A protein surface made of exposed strands and a neighbouring helix poses a mixed chemical problem. A partner must satisfy backbone hydrogen-bonding groups, cover nonpolar side chains and accommodate nearby charges, all from one fold. The site studied here, on ferrous iron transport protein A from Bacillota, was of this kind, and the binder was an 81-residue miniprotein.

Target sequence: MALSSFYLTDILIKNEQSEETLSSLSDLAVGQTGVVRLIDGQGEIKRRLMDMGITRGTSIAVHKLAPLGDPMELHLRGYSLSLRKIDAEKIKIVTQNHKEK

Starting binder sequence: GLLLPSKYYKYAENVYSDGDEYVIFVPLLRPFSIAFMRRPDLVKERVRREHGLDLPRGAKVIFWLDGNPEFRVPKEYAEQQ

All structures and binding effects described here, however plausible, were computed rather than measured.

In the starting model, the binder's third strand ran beside the target's strand at Ser80 to Ser82, with binder Phe63 making backbone hydrogen bonds to both serines. Binder Ile62 and Trp64 flanked this pairing, and Leu65, in the following loop, lay against target Arg48, Leu49, Met52 and Leu83. The binder's first helix presented Ile34, Met37 and Arg38 to the region of target Met52, Arg77 and Tyr79. Salt bridges joined binder Asp18 to target Lys64 and binder Lys60 to target Glu73. Each mutant was made from, and compared with, the best design so far, termed the template, and its replacements were carried forward only if it became the new template.

The R72E mutant, altered in the binder's fourth strand, was predicted to be a far worse binder than the template. Arg72 had stood close to the like charge of target Lys64, so an acid might have seemed a natural remedy, yet the mutant could not be placed reliably on the target. Target Glu73 was also nearby and may have repelled the new carboxylate.

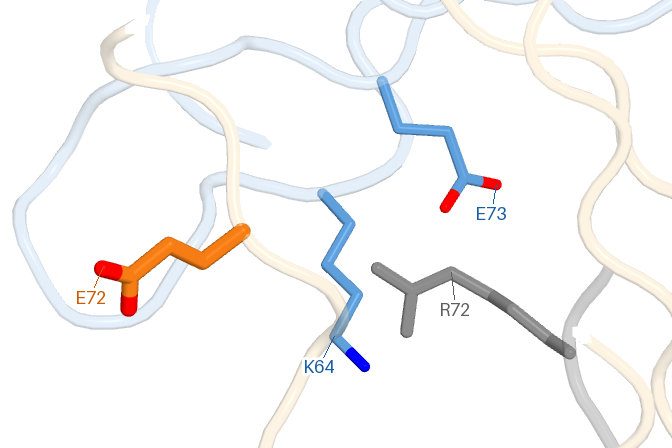
R72E is overlaid on the earlier design's pose near target Lys64 and Glu73, with the old side chain gray, the new one orange and target residues blue. In every panel, a dashed line is a polar contact in that particular model; the text follows the consensus of the predictions, so the two can differ.

Between the template and a mutant carrying F63V and W64N, the better predicted binder was the template. Phe63 had formed the backbone pairing, while Trp64 had covered target Pro71 and Ser82. No dependable binding arrangement emerged for the mutant. Removing adjacent aromatic rings probably stripped too much nonpolar surface from the third strand, although their separate contributions were not resolved.

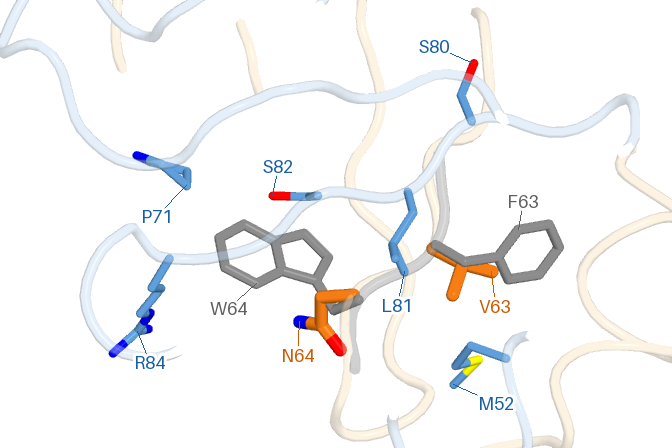
F63V and W64N are shown with target Met52, Pro71, Ser80 to Ser82 and Arg84.

With R38K and I62E, the binder ranked far below the template in predicted binding. Arg38 had hydrogen-bonded to the backbone of target Arg77 despite their shared charge, and Ile62 had rested on target Glu73, Ser80, Leu81 and Ser82. The mutant's position on the target was uncertain. Lysine offers fewer hydrogen-bond donors than arginine, and Glu62 would bring an acid up to target Glu73, so either replacement could have been costly.

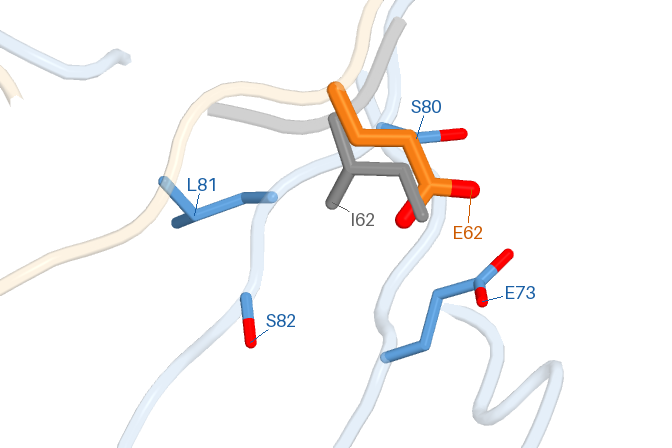
I62E is overlaid on the earlier design's pose beside target Glu73 and Ser80 to Ser82.

The combined effect of I34L, F63Y and D66K on computed binding was negative. Leu34 retained the contact with target Tyr79 and added Gly53 and Arg77; Tyr63 kept the backbone pairing and also reached Tyr79; loop residue 66 only grazed target Arg48, whatever its charge. The binder shifted, however, and Leu28, Pro69 and Tyr77 of the binder met target Met52, Arg84 and Lys64, respectively. Meanwhile binder Trp64 left target Pro71 and Ser82, and binder Leu65 left target Leu49. The new contacts apparently did not repay those losses.

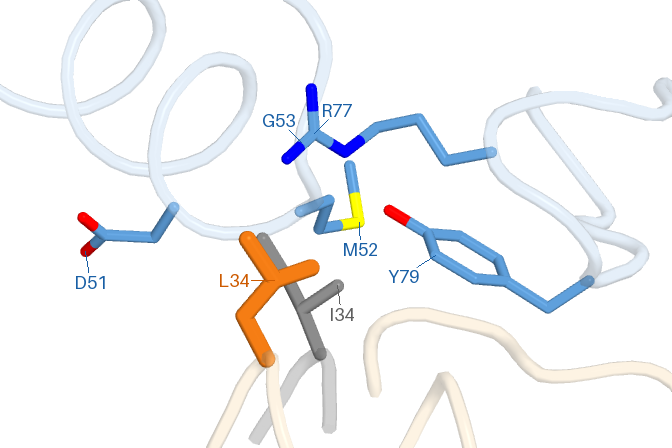
I34L is shown among target Asp51, Met52, Gly53, Arg77 and Tyr79.

It appeared that F63I left predicted affinity far lower. The hydrogen bonds from binder Phe63 to target Ser80 and Ser82 involved only backbone, and isoleucine is both nonpolar and well suited to strands, but no convincing complex was obtained. Since the pairing had survived with tyrosine and was not established with valine or isoleucine, a flat aromatic ring may have been needed to support it.

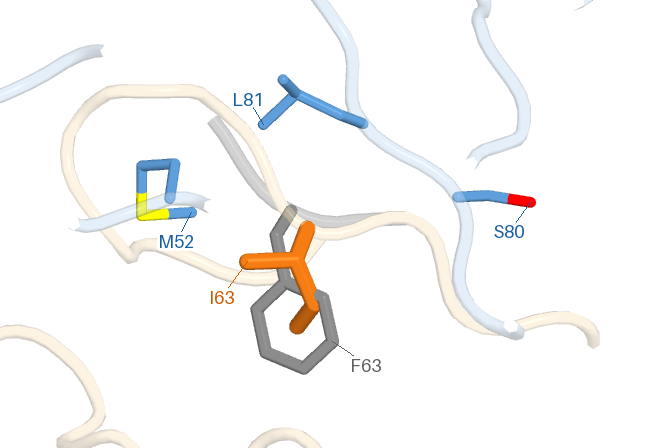
F63I is overlaid on the earlier design's pose near target Met52, Ser80 and Leu81.

As for R38E with I62H, the binder ended up binding far worse in the calculations, and its placement was unresolved. Glu38 could in principle attract target Arg77, but a carboxylate cannot donate a hydrogen bond to backbone as arginine can. His62 put a polar ring where isoleucine had fitted against the target's strands. Either change might account for the result.

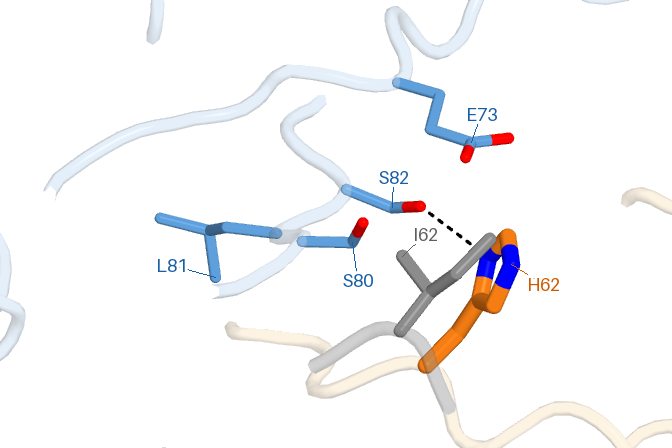
I62H is shown against target Glu73, Ser80, Leu81 and Ser82.

The P69I mutant was predicted to be a far better binder of the target, and it became the template. Neither residue at this position in the binder's fourth strand made persistent contact with the target. Elsewhere, however, binder Ile34 now met target Arg77 and binder Phe63 met target Tyr79. Proline lacks an amide hydrogen and fits poorly in many strands, so isoleucine may have regularised the binder's sheet and thereby seated the interface better.

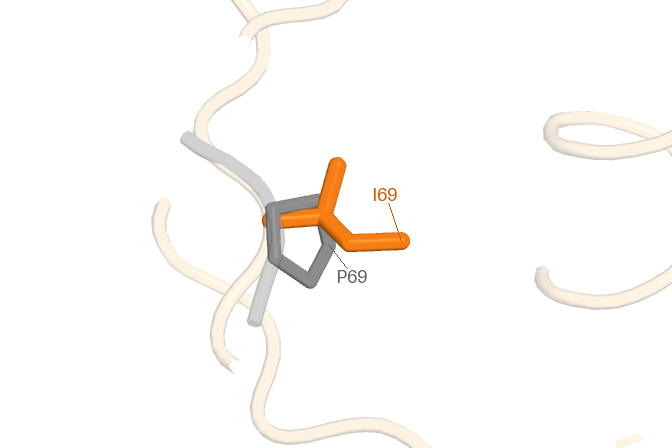
P69I is shown with no target residue close enough to be drawn.

Of the new template and a mutant combining I34V, I62H and F63S, the template was by far the better predicted binder. The replacements shortened the binder side chain touching target Arg77, made position 62 polar and removed the ring beside target Tyr79. With no trustworthy model of the complex, a general loss of nonpolar contact was a reasonable inference, but no single replacement could be blamed.

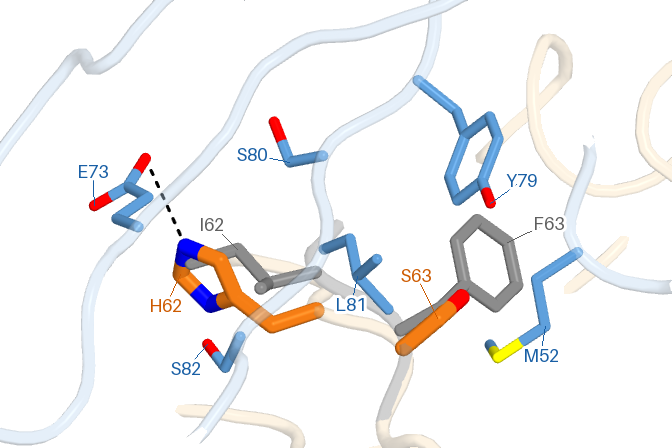
F63S and I62H are shown with target Met52, Glu73 and Tyr79 to Ser82.

With K60Y and I62R, the binder fell far below the template in predicted binding. Tyrosine could not reproduce the salt bridge from binder Lys60 to target Glu73. Arg62 might have supplied another, but the mutant found no well-defined position on the target. Acidic, aromatic polar and basic residues at position 62 had thus all accompanied large losses, suggesting a need for compact nonpolar packing, although none was tested alone.

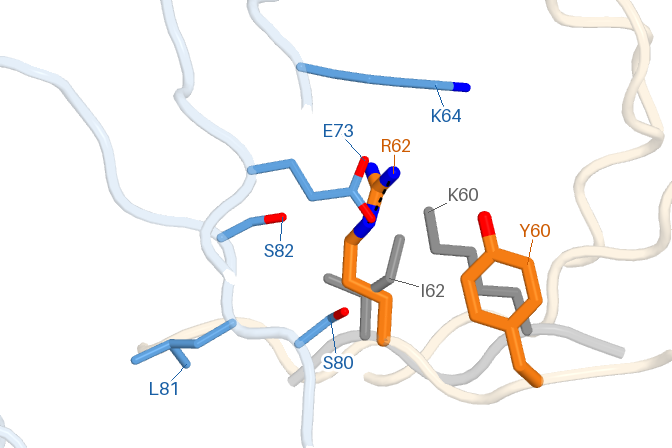
I62R and K60Y are shown near target Lys64, Glu73 and Ser80 to Ser82.

The joint effect of Y11N, M37A and E79D on predicted binding was positive, and this mutant became the template. Binder positions 11, in a loop, and 79, in the third helix, had no lasting target contacts before or after. In the first helix, Ala37 kept methionine's contact with target Tyr79 but no longer reached Met52, while binder Phe32 gained contact with Tyr79. The smaller side chain may have made room for that ring, though this mutant alone could not assign the credit.

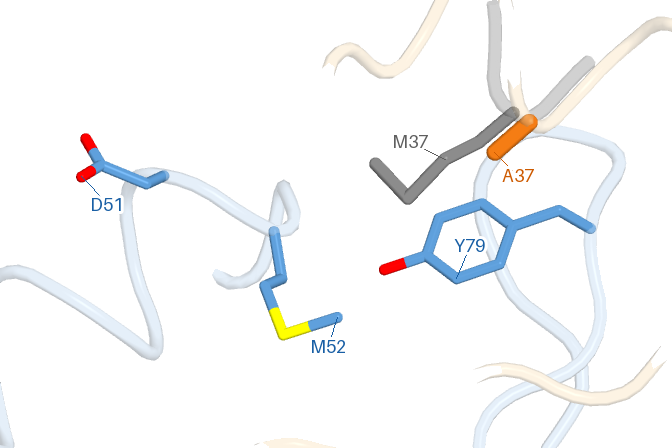
M37A is shown beside target Asp51, Met52 and Tyr79.

F32Y seemed to leave modelled affinity lower. In its binder loop, Phe32 had touched both Met52 and Tyr79 of the target, whereas Tyr32 touched only Met52. Binder Ile34 picked up contact with Tyr79, but binder Leu65 lost target Asp87. The added hydroxyl was presumably awkward in this largely nonpolar space and displaced the ring.

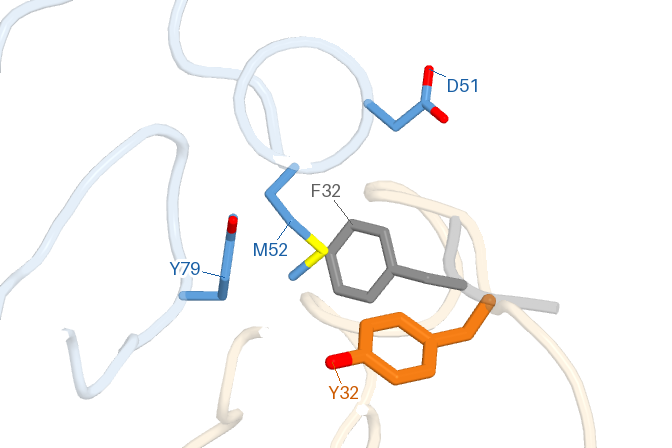
F32Y is shown with target Asp51, Met52 and Tyr79.

In the case of K60D, the binder was predicted to bind about as well as before, and the template was retained. The salt bridge to target Glu73 disappeared, and Asp60 found no regular partner. Binder Arg72 also ceased to lie near target Lys64. Either that relief offset the loss or the bridge had contributed little, as is common for charge pairs exposed to water.

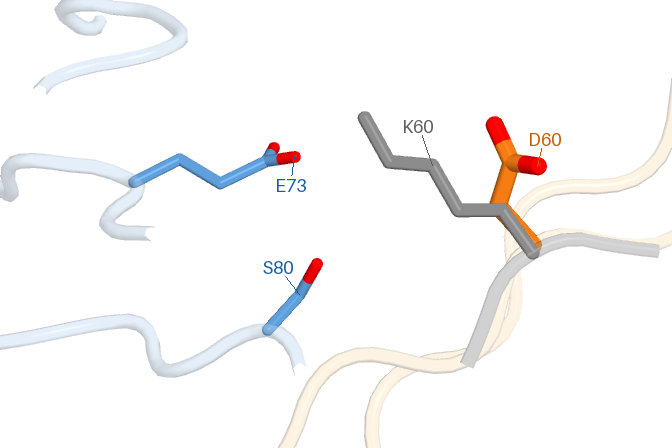
K60D is shown near target Glu73 and Ser80.

The mutant bearing Y9E and V61P was a better predicted binder than the template and replaced it. Both positions lay in binder loops: residue 9 had no sustained target contact, and residue 61 only brushed target Ser80 as either valine or proline. The contacts therefore did not explain the gain. Proline may have stiffened the approach to the third strand, but its effect was not separated from that of Glu9.

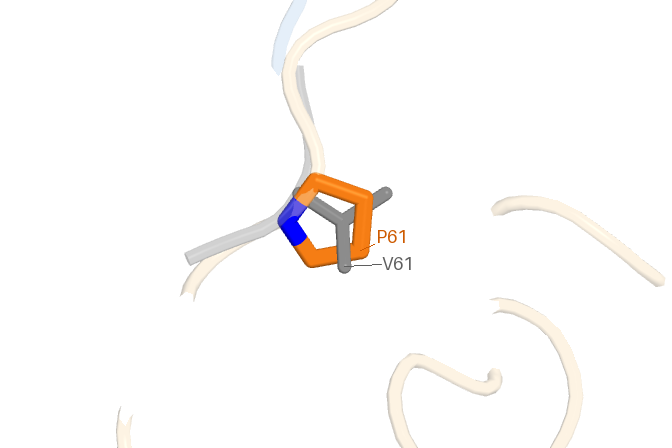
V61P is shown with no target residue near enough to appear.

Of the template and the Q80S mutant, neither was clearly the better predicted binder, so the template stood. Binder position 80, in the third helix, made no consistent contact with the target as glutamine or serine. Little would be expected from exchanging small or flexible polar groups away from the interface.

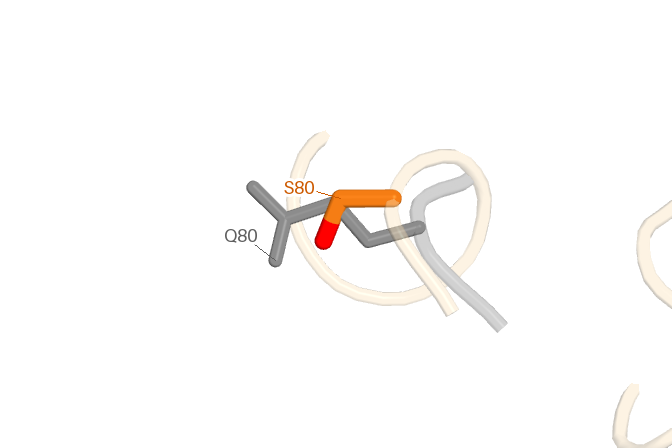
Q80S is shown without target residues, none being within drawing distance.

With A37M, which restored the original residue, the binder ranked below the template in computed binding. Met37 regained target Met52, and binder Ile34, Arg38 and Lys60 added contacts with target Gly53, Tyr79 and Ser80, respectively. However, binder Phe32 lost target Tyr79, Arg38 lost target Gly78 and Ile62 lost target Leu81. This reversion isolated the advantage of alanine and supported the idea that methionine crowded Phe32 away from Tyr79.

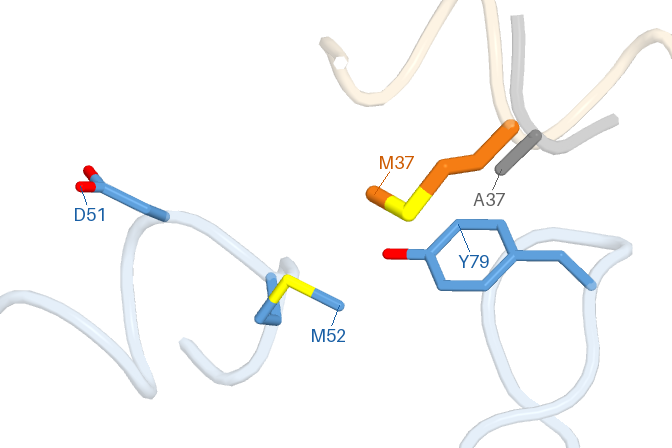
A37M is shown against target Asp51, Met52 and Tyr79.

The effect of L4F together with A37M on predicted binding was strongly negative. Met37 again touched target Met52 and Tyr79, binder Ile34 and Arg38 gained the same contacts, and binder Phe32 again lost Tyr79. The decline exceeded that with A37M alone, implying a further cost from Phe4. That binder loop position did not engage the target in either form, so the contacts left the extra cost unexplained.

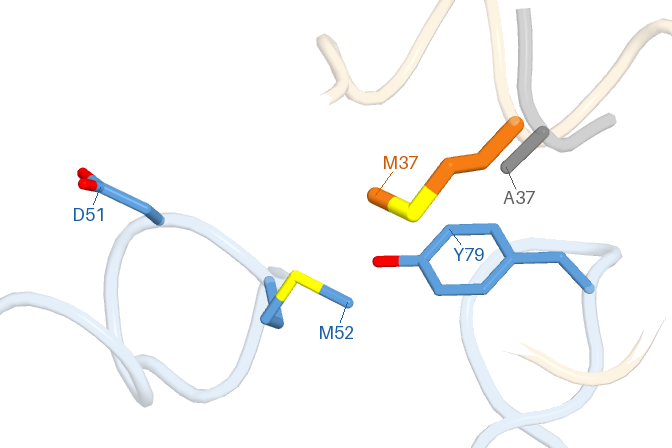
A37M, in the mutant also carrying L4F, is shown with target Asp51, Met52 and Tyr79.

A37P with E70D appeared to leave predicted affinity far lower. Pro37 still touched target Tyr79, but binder Phe32 lost both Met52 and Tyr79, and binder Ile34 lost target Arg77. In the fourth strand, Asp70 gave up glutamate's marginal contact with target Ser82, while binder Arg72 settled against target Lys64 and Glu73, forming a salt bridge with the latter. Proline may have distorted the first helix and dislodged its neighbours, although a contribution from E70D could not be excluded.

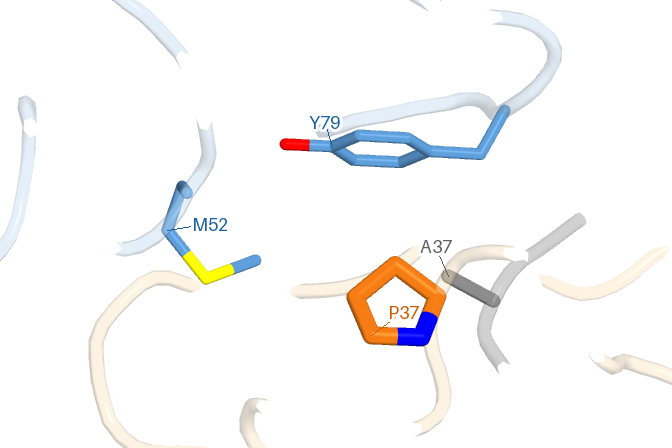
A37P is shown beside target Met52 and Tyr79.

The best design overall carried Y9E, Y11N, M37A, V61P, P69I and E79D. It was predicted to bind far better than the starting design, and its interface was modelled with confidence.

Final binder sequence: GLLLPSKYEKNAENVYSDGDEYVIFVPLLRPFSIAFARRPDLVKERVRREHGLDLPRGAKPIFWLDGNIEFRVPKEYADQQ

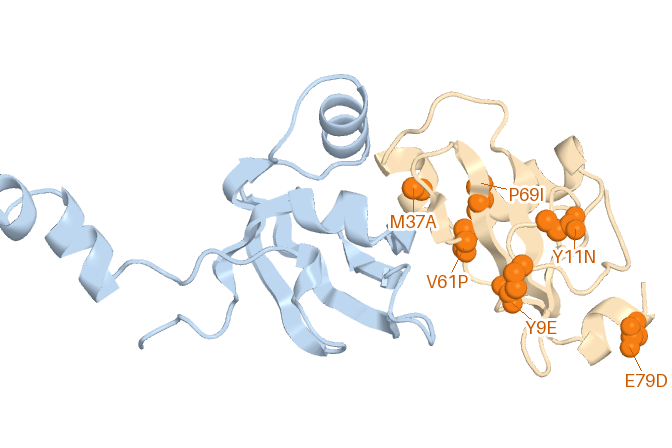
The whole final complex is shown with the target pale blue, the binder pale orange and side chains that differ from the start as orange spheres.

Taken together, the predictions favored a binder that paired its backbone with target Ser80 and Ser82 through an aromatic residue at position 63, preferably phenylalanine. The best design flanked it with nonpolar Ile62 and broad Trp64, and kept Leu65 against target Arg48, Leu49, Met52, Leu83 and Asp87. Around target Met52 and Tyr79, the preference was for phenylalanine at binder position 32 with a small, helix-compatible alanine at 37. Binder Ile34 and the hydrogen-bond donor Arg38 held the loop at target Arg77, though their roles were not tested singly. Behind the interface, isoleucine was strongly favored over proline at binder position 69, whereas the salt bridge from binder Lys60 appeared dispensable.

The predictions argued against polar or charged residues at binder position 62, non-aromatic residues at 63, tyrosine at 32, methionine and probably proline at 37, and glutamate at 72. Added contacts were not favored when they displaced the aromatic packing already in place.